The target was bacterial aspartate 1-decarboxylase.

Target sequence: MLRTLLKAKLRGGRLTGTELHYEGSIAIDRRLMEAADILAGEQVHVLNLSNGSRLITYAIPAPAASGALALRGAAARLGQTGDEVILLTYAQVDDLEARSFRSRVVHLGKHNRLAGKTPKRKA

Starting nanobody, numbered sequentially along the chain: EVQLQASGGGLVQAGGSLRLSCAASRSISSLTYMGWYRQAPGKQRELVASIDNSGFKIYPDSVKGRFAISRDNAENTVYLQMNSLKPEDTAVYYCNTLTRRQRDFWGQGTQVTVSS

Backbone model:
Amino acid sequence: MLRTLLKAKLRGGRLTGTELHYEGSIAIDRRLMEAADILAGEQVHVLNLSNGSRLITYAIPAPAASGALALRGAAARLGQTGDEVILLTYAQVDDLEARSFRSRVVHLGKHNRLAGKTPKRKA
Amino acid sequence: EVQLQASGGGLVQAGGSLRLSCAASRSISSLTYMGWYRQAPGKQRELVASIDNSGFKIYPDSVKGRFAISRDNAENTVYLQMNSLKPEDTAVYYCNTLTRRQRDFWGQGTQVTVSS
Repeated sequence: MLRTLLKAKLRGGRLTGTELHYEGSIAIDRRLMEAADILAGEQVHVLNLSNGSRLITYAIPAPAASGALALRGAAARLGQTGDEVILLTYAQVDDLEARSFRSRVVHLGKHNRLAGKTPKRKA
Repeated sequence: EVQLQASGGGLVQAGGSLRLSCAASRSISSLTYMGWYRQAPGKQRELVASIDNSGFKIYPDSVKGRFAISRDNAENTVYLQMNSLKPEDTAVYYCNTLTRRQRDFWGQGTQVTVSS
């Protein structure tokens, strides 16, 4: 049996752009993708704290240390620059592994920089 | 594999301009993005400008309005026009690309020195 578990959460981020007339996705600074173990093309849920929306899209890499979090295509209708967002990814985990599976939480500071250490998940 | 050849660095007075070029060994329309980073002595490498395959551009606040990135797909070349240069812009500038297979490639650095 596979379970769908939270794999990664990026919190404290702010959108840096919206680009309606580009191919749809969310562009994410590669350093953030690496910190959260997010691959290009991976499904990403974007929760917008500023307007309450939730959308599902996929990740494309933006240059490392750019601070980029940019909605593109149809997703751009669901946010604007400066909106506070949480990004979530999920994993399909076998039932045996699910008991020890641990999510990763990445905290973002100003300019969407990595804020240092990742808080541990509660047991 | 992508080879990048950077050129156009040099010495310039404050307020002056330089244009950097980065020629790629393959079609730049097939690359995820191309961009420029810089590194001053004792500082971390920082993004200066990027342009992706859709033409979307990114600039940090420190250079926004002064620097402009552009591309010429026919020449497989990306340009960085640097205007209103300041002594703080003194650094080694590196051209960089990311391929669709998520591999980074870097050109050699080119020195930009802005005298007061």

All structures and outcomes described here were predicted by computer, not measured.

The first mutant carried S50K in the binder's CDR2, where the serine had rested against target P63. The S50K variant was predicted to bind the target far worse. It could not be placed on the target with confidence, so its new contacts were unknown. Most likely a long, charged lysine did not fit where a small serine had met the proline ring. The starting nanobody remained the parent sequence, the best design so far and the basis for the next mutant.

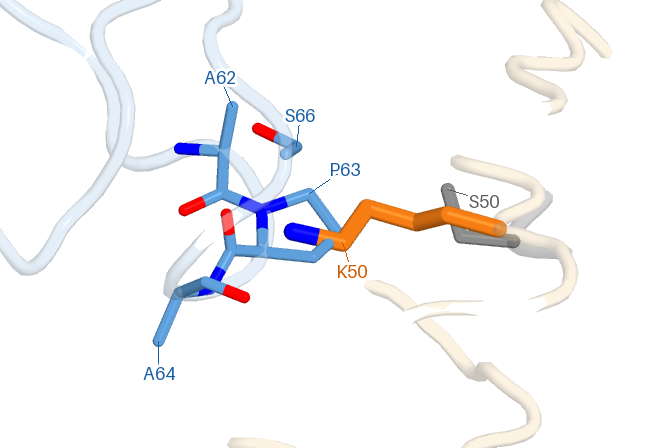
S50K laid onto the earlier pose near target A62, P63, A64 and S66, with the old side chain in gray, the new one in orange and target residues in blue. Dashes in these pictures mark polar contacts in a single prediction; the text goes by what most predictions agree on, which may be fewer bonds.

G55V and F56E came together in CDR2. Binder G55 had only grazed target Y22, while F56 had lain against target E19, Y22 and R72. With these replacements applied, contact with the target was expected to weaken. E56 formed a salt bridge with R72 but gave up the ring's packing, and V55 made no lasting contact. The charge pair may have been poor compensation for that packing, especially near the acidic E19, although the valine could have shared the blame. Neither was kept.

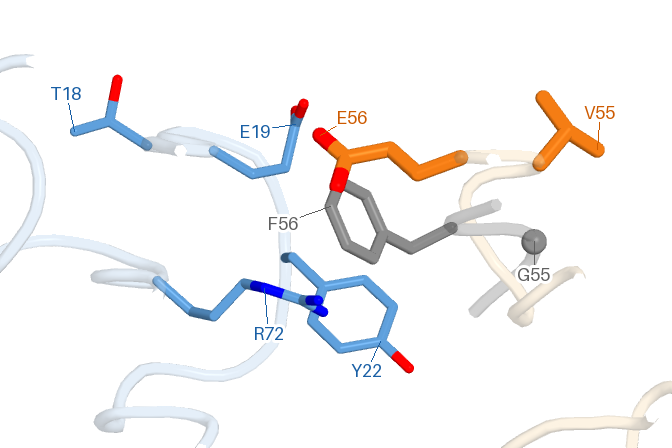
F56E and G55V beside target T18, E19, Y22 and R72.

The next mutant paired S54W with G55M. Binder S54 had packed against target Y22, which G55 only brushed. The prediction was that the pair might render the binder less potent than the parent sequence. W54 touched target Y22 and E23 and made a backbone hydrogen bond to Y22, while M55 hardly reached the target. The added contacts did not explain the decline, though losing a flexible glycine may have strained the loop. The parent sequence stood.

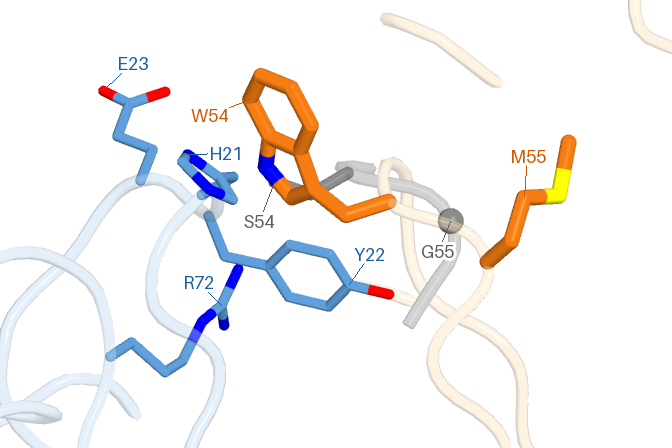
S54W and G55M with target H21, Y22, E23 and R72.

F56I alone replaced the binder ring that had lain on target E19, Y22 and R72. The computed call on F56I: better. Isoleucine kept the same partners, and nearby binder I58 gained packing against target S66. An aromatic ring was evidently unnecessary here, and a more compact hydrophobic side chain may have let CDR2 settle closer. This mutant became the parent sequence.

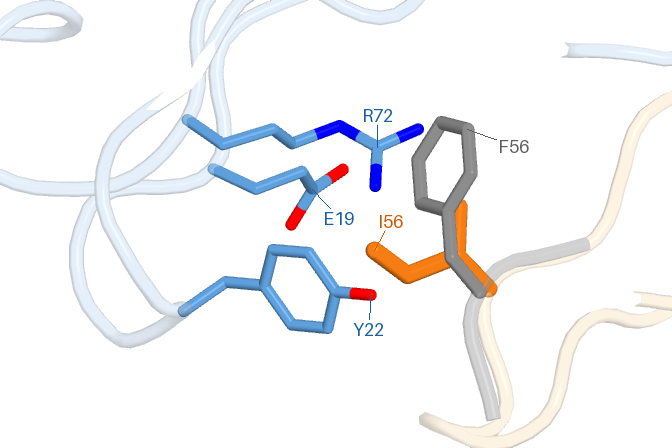
F56I against target E19, Y22 and R72.

D52E and I58F changed the binder aspartate that had formed a salt bridge with target R72 and the isoleucine that had touched target S66. The variant's modelled binding underperformed the parent sequence. E52 still paired with R72 and F58 still met S66, so the contacts offered no clear cause. Both side chains had grown, which perhaps disturbed the fit, and both replacements were dropped.

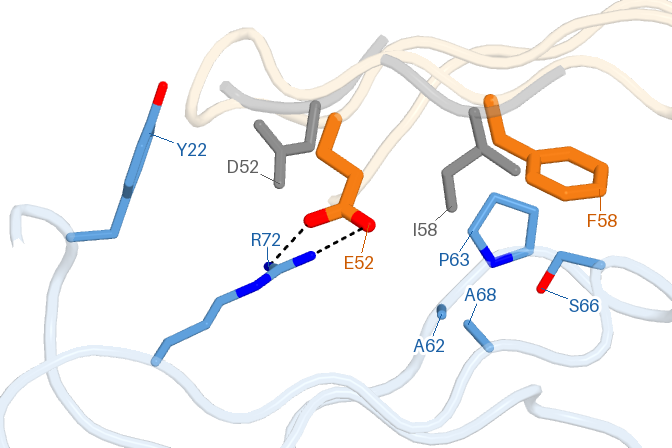
I58F and D52E among target Y22, A62, P63, S66, A68 and R72.

Another mutant combined I58V in CDR2 with L98F in CDR3. Binder I58 had touched target S66, and L98 had sat against target R30 and P61. This variant was predicted to bind the target much worse. Both new residues kept those partners, but binder L47 slid from target P63 to A65, and binder I56 lost target Y22 and R72. Such scattered changes suggested that the whole binder had shifted, though neither replacement could be singled out. The parent sequence was retained.

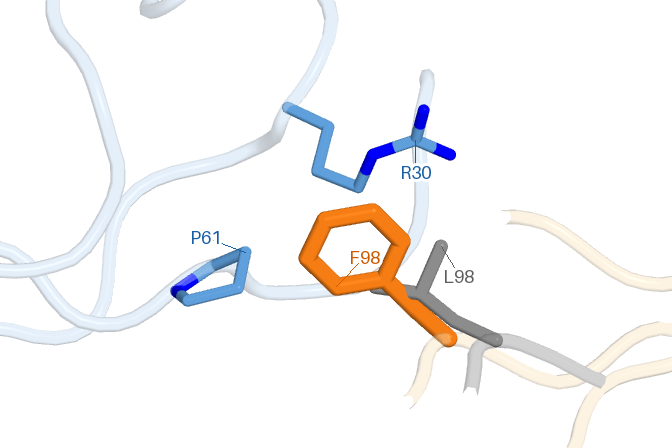
L98F next to target R30 and P61.

S54V and Q102F altered the CDR2 serine that had leaned on target Y22 and the CDR3 glutamine that had leaned on target A40. Once both were applied, the hold on the target was expected to loosen. V54 stayed on Y22 and F102 spread over target A40, I60 and P61, but binder I56 again lost Y22 and R72. Extra packing on one side of the interface may have come at the other side's expense. The pair was set aside.

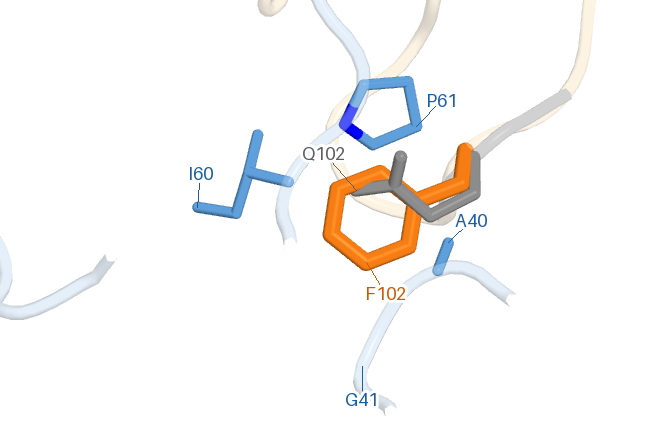
Q102F near target A40, G41, I60 and P61, with the old binder laid onto the new pose.

I56V trimmed the binder isoleucine that had contacted target E19, Y22 and R72. As modelled, it left the binder about as potent as the parent sequence. Valine held E19 and R72 but no longer reached Y22, which suggested that this particular contact mattered little. With no clear gain, I56 stayed.

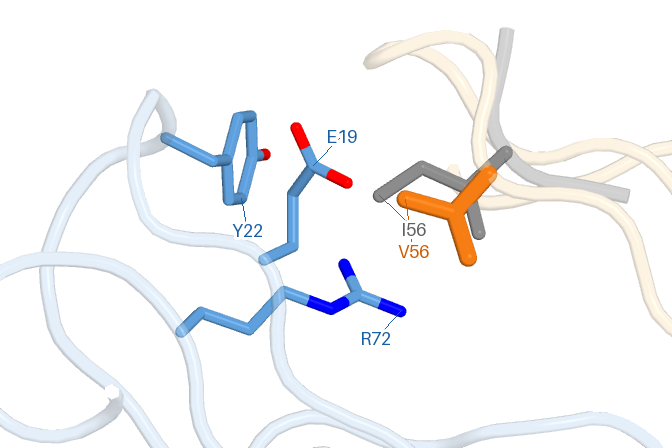
I56V beside target E19, Y22 and R72.

L98Y put a tyrosine in place of the CDR3 leucine that had packed against target R30 and P61. The predicted verdict on L98Y: no difference. Tyrosine met the same target residues and added nothing new, so the ring appeared to be tolerated without benefit in these surroundings. The parent sequence kept its leucine.

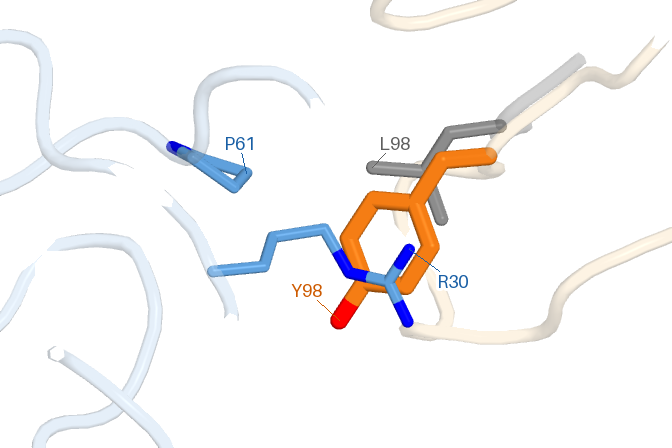
L98Y with target R30 and P61.

T32Y in CDR1 arrived with D104E in CDR3. Binder T32 had scarcely reached target P61, and D104 had formed a salt bridge with target R30. In the prediction, this variant's binding outperformed the parent sequence. Y32 covered target A40, I60 and P61, E104 kept the salt bridge while also packing against R30, and binder Y33 gained contact with P61. The ring probably suited that nonpolar patch, and the longer acid could lie along the arginine, but their shares could not be separated. Both were carried forward.

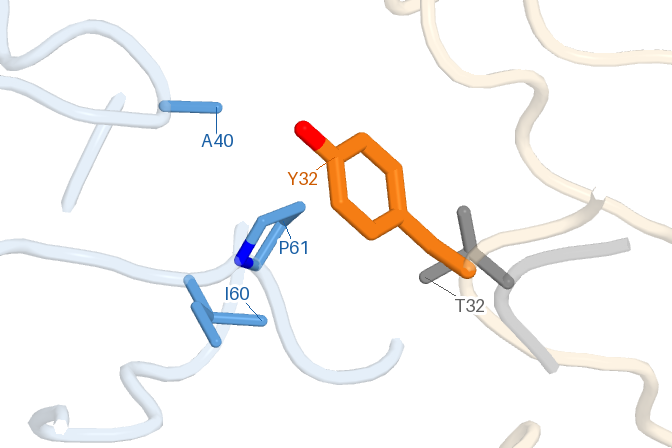
T32Y beside target A40, I60 and P61.

L98Y was then made in this new parent sequence, where the leucine still rested on target R30 and P61. This time the L98Y variant was predicted to bind the target better. Y98 had the same partners as the leucine, but binder Y33 gained a hydrogen bond to R30. With Y32 and E104 present, the ring may have helped position the arginine for that bond. The value of a replacement thus seemed to depend on its neighbours. Y98 joined the parent sequence.

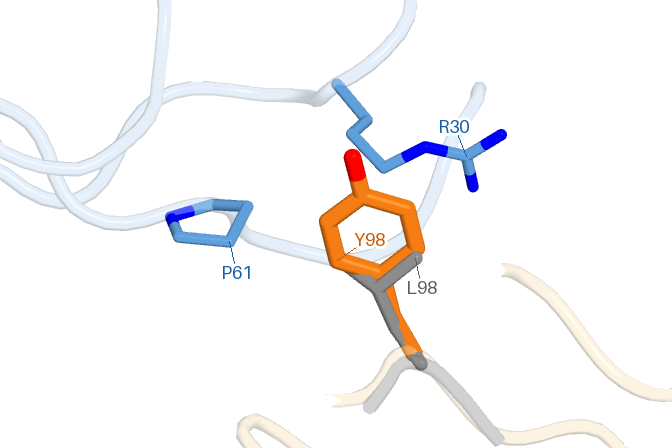
L98Y against target R30 and P61.

Y98I exchanged that binder tyrosine, which had lain on target R30 and P61, for a branched aliphatic residue. With Y98I applied, contact with the target was expected to weaken. Isoleucine still touched both residues, so no lost partner accounted for the result. A broad ring may simply have matched the arginine's flat end and the proline more closely. Y98 was retained.

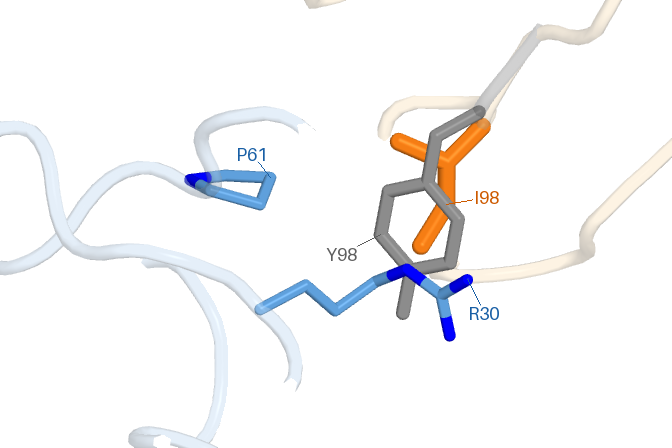
Y98I near target R30 and P61.

Y32M and N53I followed. Binder Y32 had packed against the target patch around A40 and P61, whereas N53 in CDR2 had made no stable contact. The pair was predicted to render the binder less potent than the parent sequence. M32 reached only P61, and I53 found no steady partner. Binder Y33 traded packing on P61 for target R30, and binder Q102 lost a hydrogen bond to the backbone of A40. Removing the ring was the likelier cause, although N53I was not tested alone. Neither was adopted.

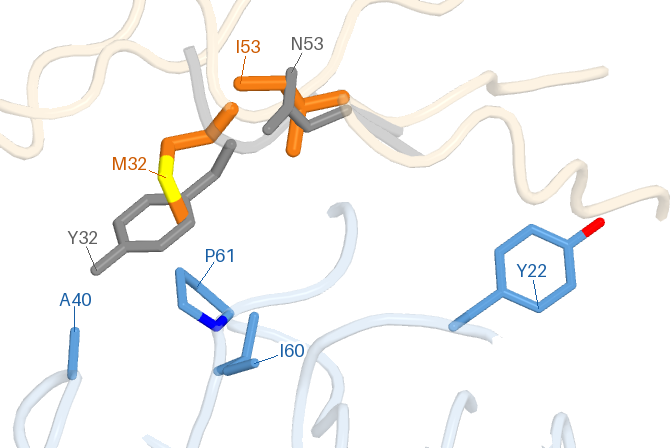
Y32M and N53I with target Y22, A40, I60 and P61.

E104K reversed the charge of the binder glutamate that had paired with target R30. The computed call on E104K: worse. The salt bridge disappeared, and the lysine placed its positive charge close to the arginine's. Turning attraction into repulsion was the probable reason, and the parent sequence kept E104.

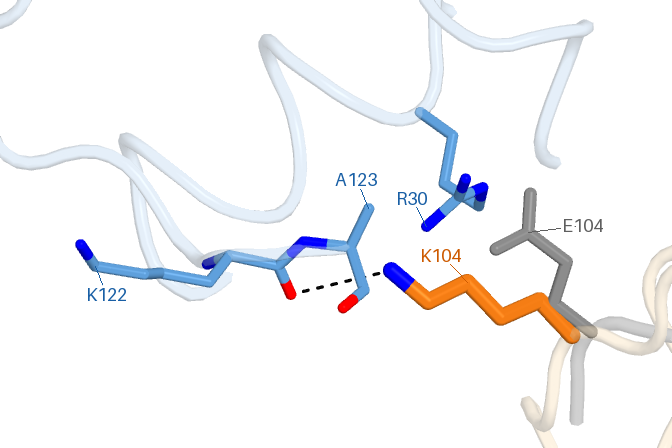
E104K with target R30, K122 and A123.

S50G and I58Y were made together in CDR2, where the serine had touched target P63 and the isoleucine target S66. This variant's predicted binding surpassed that of the parent sequence. G50 only skimmed P63, but Y58 lay across target A62, P63, S66 and A68 and hydrogen bonded to target R72. Binder Y33 also gained packing on target R30 and a hydrogen bond to the backbone of target A64. Glycine may have made room for the tyrosine, whose hydroxyl offered a bond that the earlier phenylalanine could not. The replacements were carried forward together, with the credit undivided.

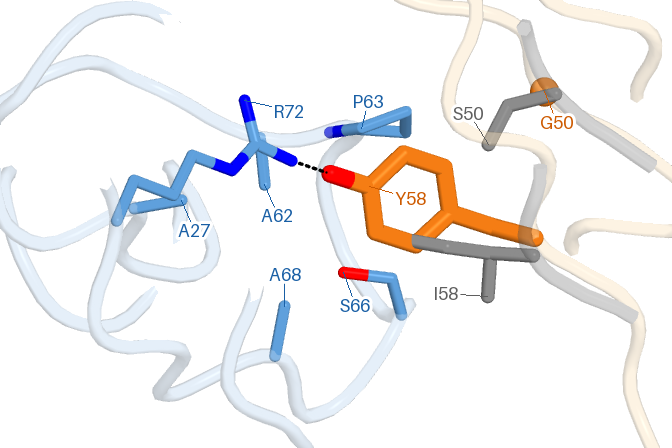
I58Y and S50G among target A27, A62, P63, S66, A68 and R72.

Y32L replaced the CDR1 tyrosine that had covered target A40, I60 and P61. The Y32L variant was modelled as binding the target worse. Leucine, like methionine before it, reached only P61. Hydrophobic character alone seemed insufficient, probably because spanning this patch took the length and breadth of a ring. Y32 remained.

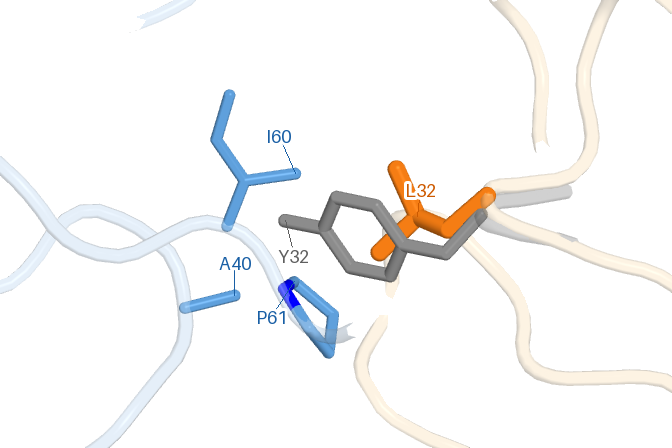
Y32L beside target A40, I60 and P61.

Y98N put a small polar residue where the binder tyrosine had rested on target R30 and P61. When Y98N was applied, the grip on the target was expected to slacken. N98 packed against R30 and hydrogen bonded to it, but it lost P61, and binder Y33 lost its own hydrogen bond to R30. The new bond apparently just took the place of the old one while packing was sacrificed. The parent sequence was unchanged.

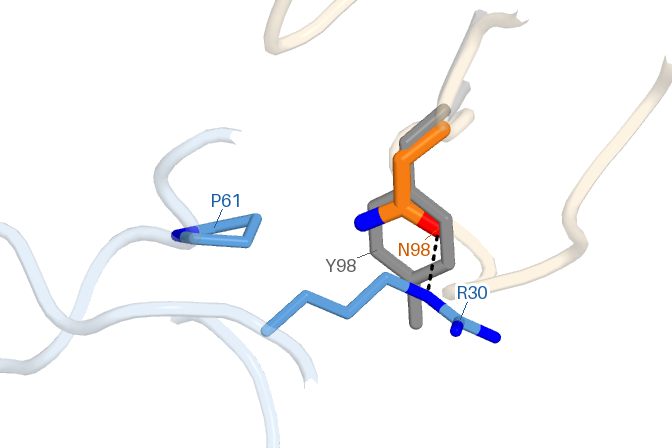
Y98N next to target R30 and P61.

Y33I was combined with G50A. Binder Y33 in CDR1 had packed against target R30, P61, A62 and P63 and hydrogen bonded to R30 and the A64 backbone, while G50 had lightly touched P63. The prediction was that these replacements might leave the binder less potent than the parent sequence. I33 kept P61, A62 and P63 but lost R30 and the hydrogen bonds, and A50 packed against P63. Binder Y32 also lost target I60, and binder Y58 lost target S66. Losing the tyrosine's polar bonds plausibly mattered, though the alanine might also have crowded Y58. Neither was kept.

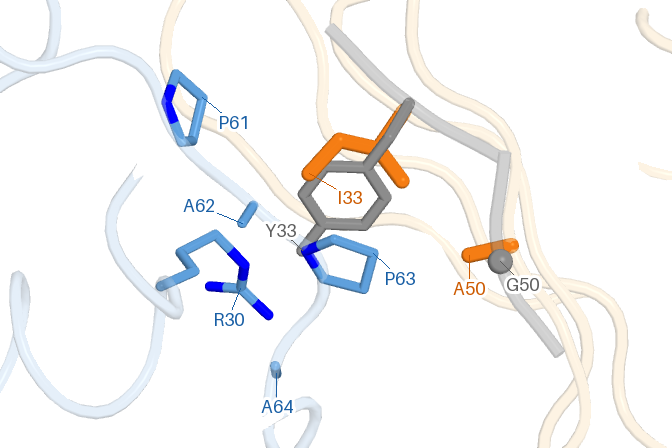
Y33I and G50A with target R30, P61, A62, P63 and A64.

The best design overall carried T32Y, S50G, F56I, I58Y, L98Y and D104E. It was predicted to bind far better than the starting nanobody, and its interface was modelled with confidence.

Final sequence: EVQLQASGGGLVQAGGSLRLSCAASRSISSLYYMGWYRQAPGKQRELVAGIDNSGIKYYPDSVKGRFAISRDNAENTVYLQMNSLKPEDTAVYYCNTYTRRQREFWGQGTQVTVSS

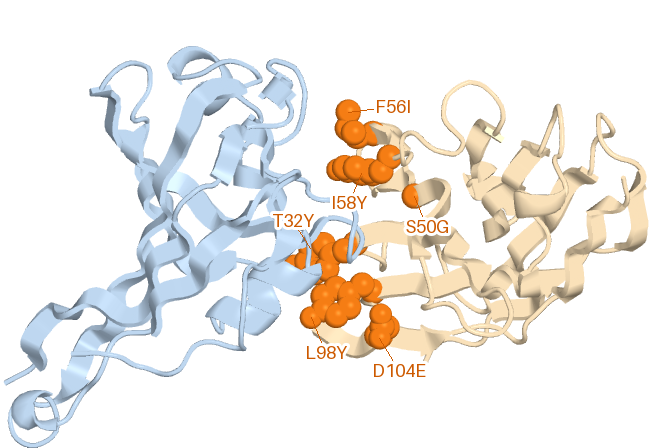
The whole final complex, with the target in pale blue, the binder in pale orange and the side chains that differ from the start as orange spheres.

Taken together, the predictions favored a binder that laid tyrosines along the target stretch from I60 to A68 and offered an acid to each flanking arginine. Binder Y32 covered target A40, I60 and P61, Y33 spanned target R30 and P61 through A64, and Y58 linked the target's P63 loop to R72. Binder Y98 lay on R30 and P61, helping only once Y32 and E104 were present. The acids were binder D52, facing target R72, and E104, facing target R30. Binder position 56 was best served by a compact hydrophobic residue, isoleucine or valine, and position 50 by glycine in company with Y58. The binder's framework residues Y37 and L47 also held the P63 loop, while S54 met target Y22 and Q102 met target L39 and A40, though none of these was varied alone.

The predictions disfavored lysine at binder positions 50 and 104, and smaller nonaromatic substitutes for Y32 and Y98. More tentatively, since the evidence came from paired replacements, they favored leaving binder Y33 and G55 in place and avoiding changes that pulled binder I56 away from target R72.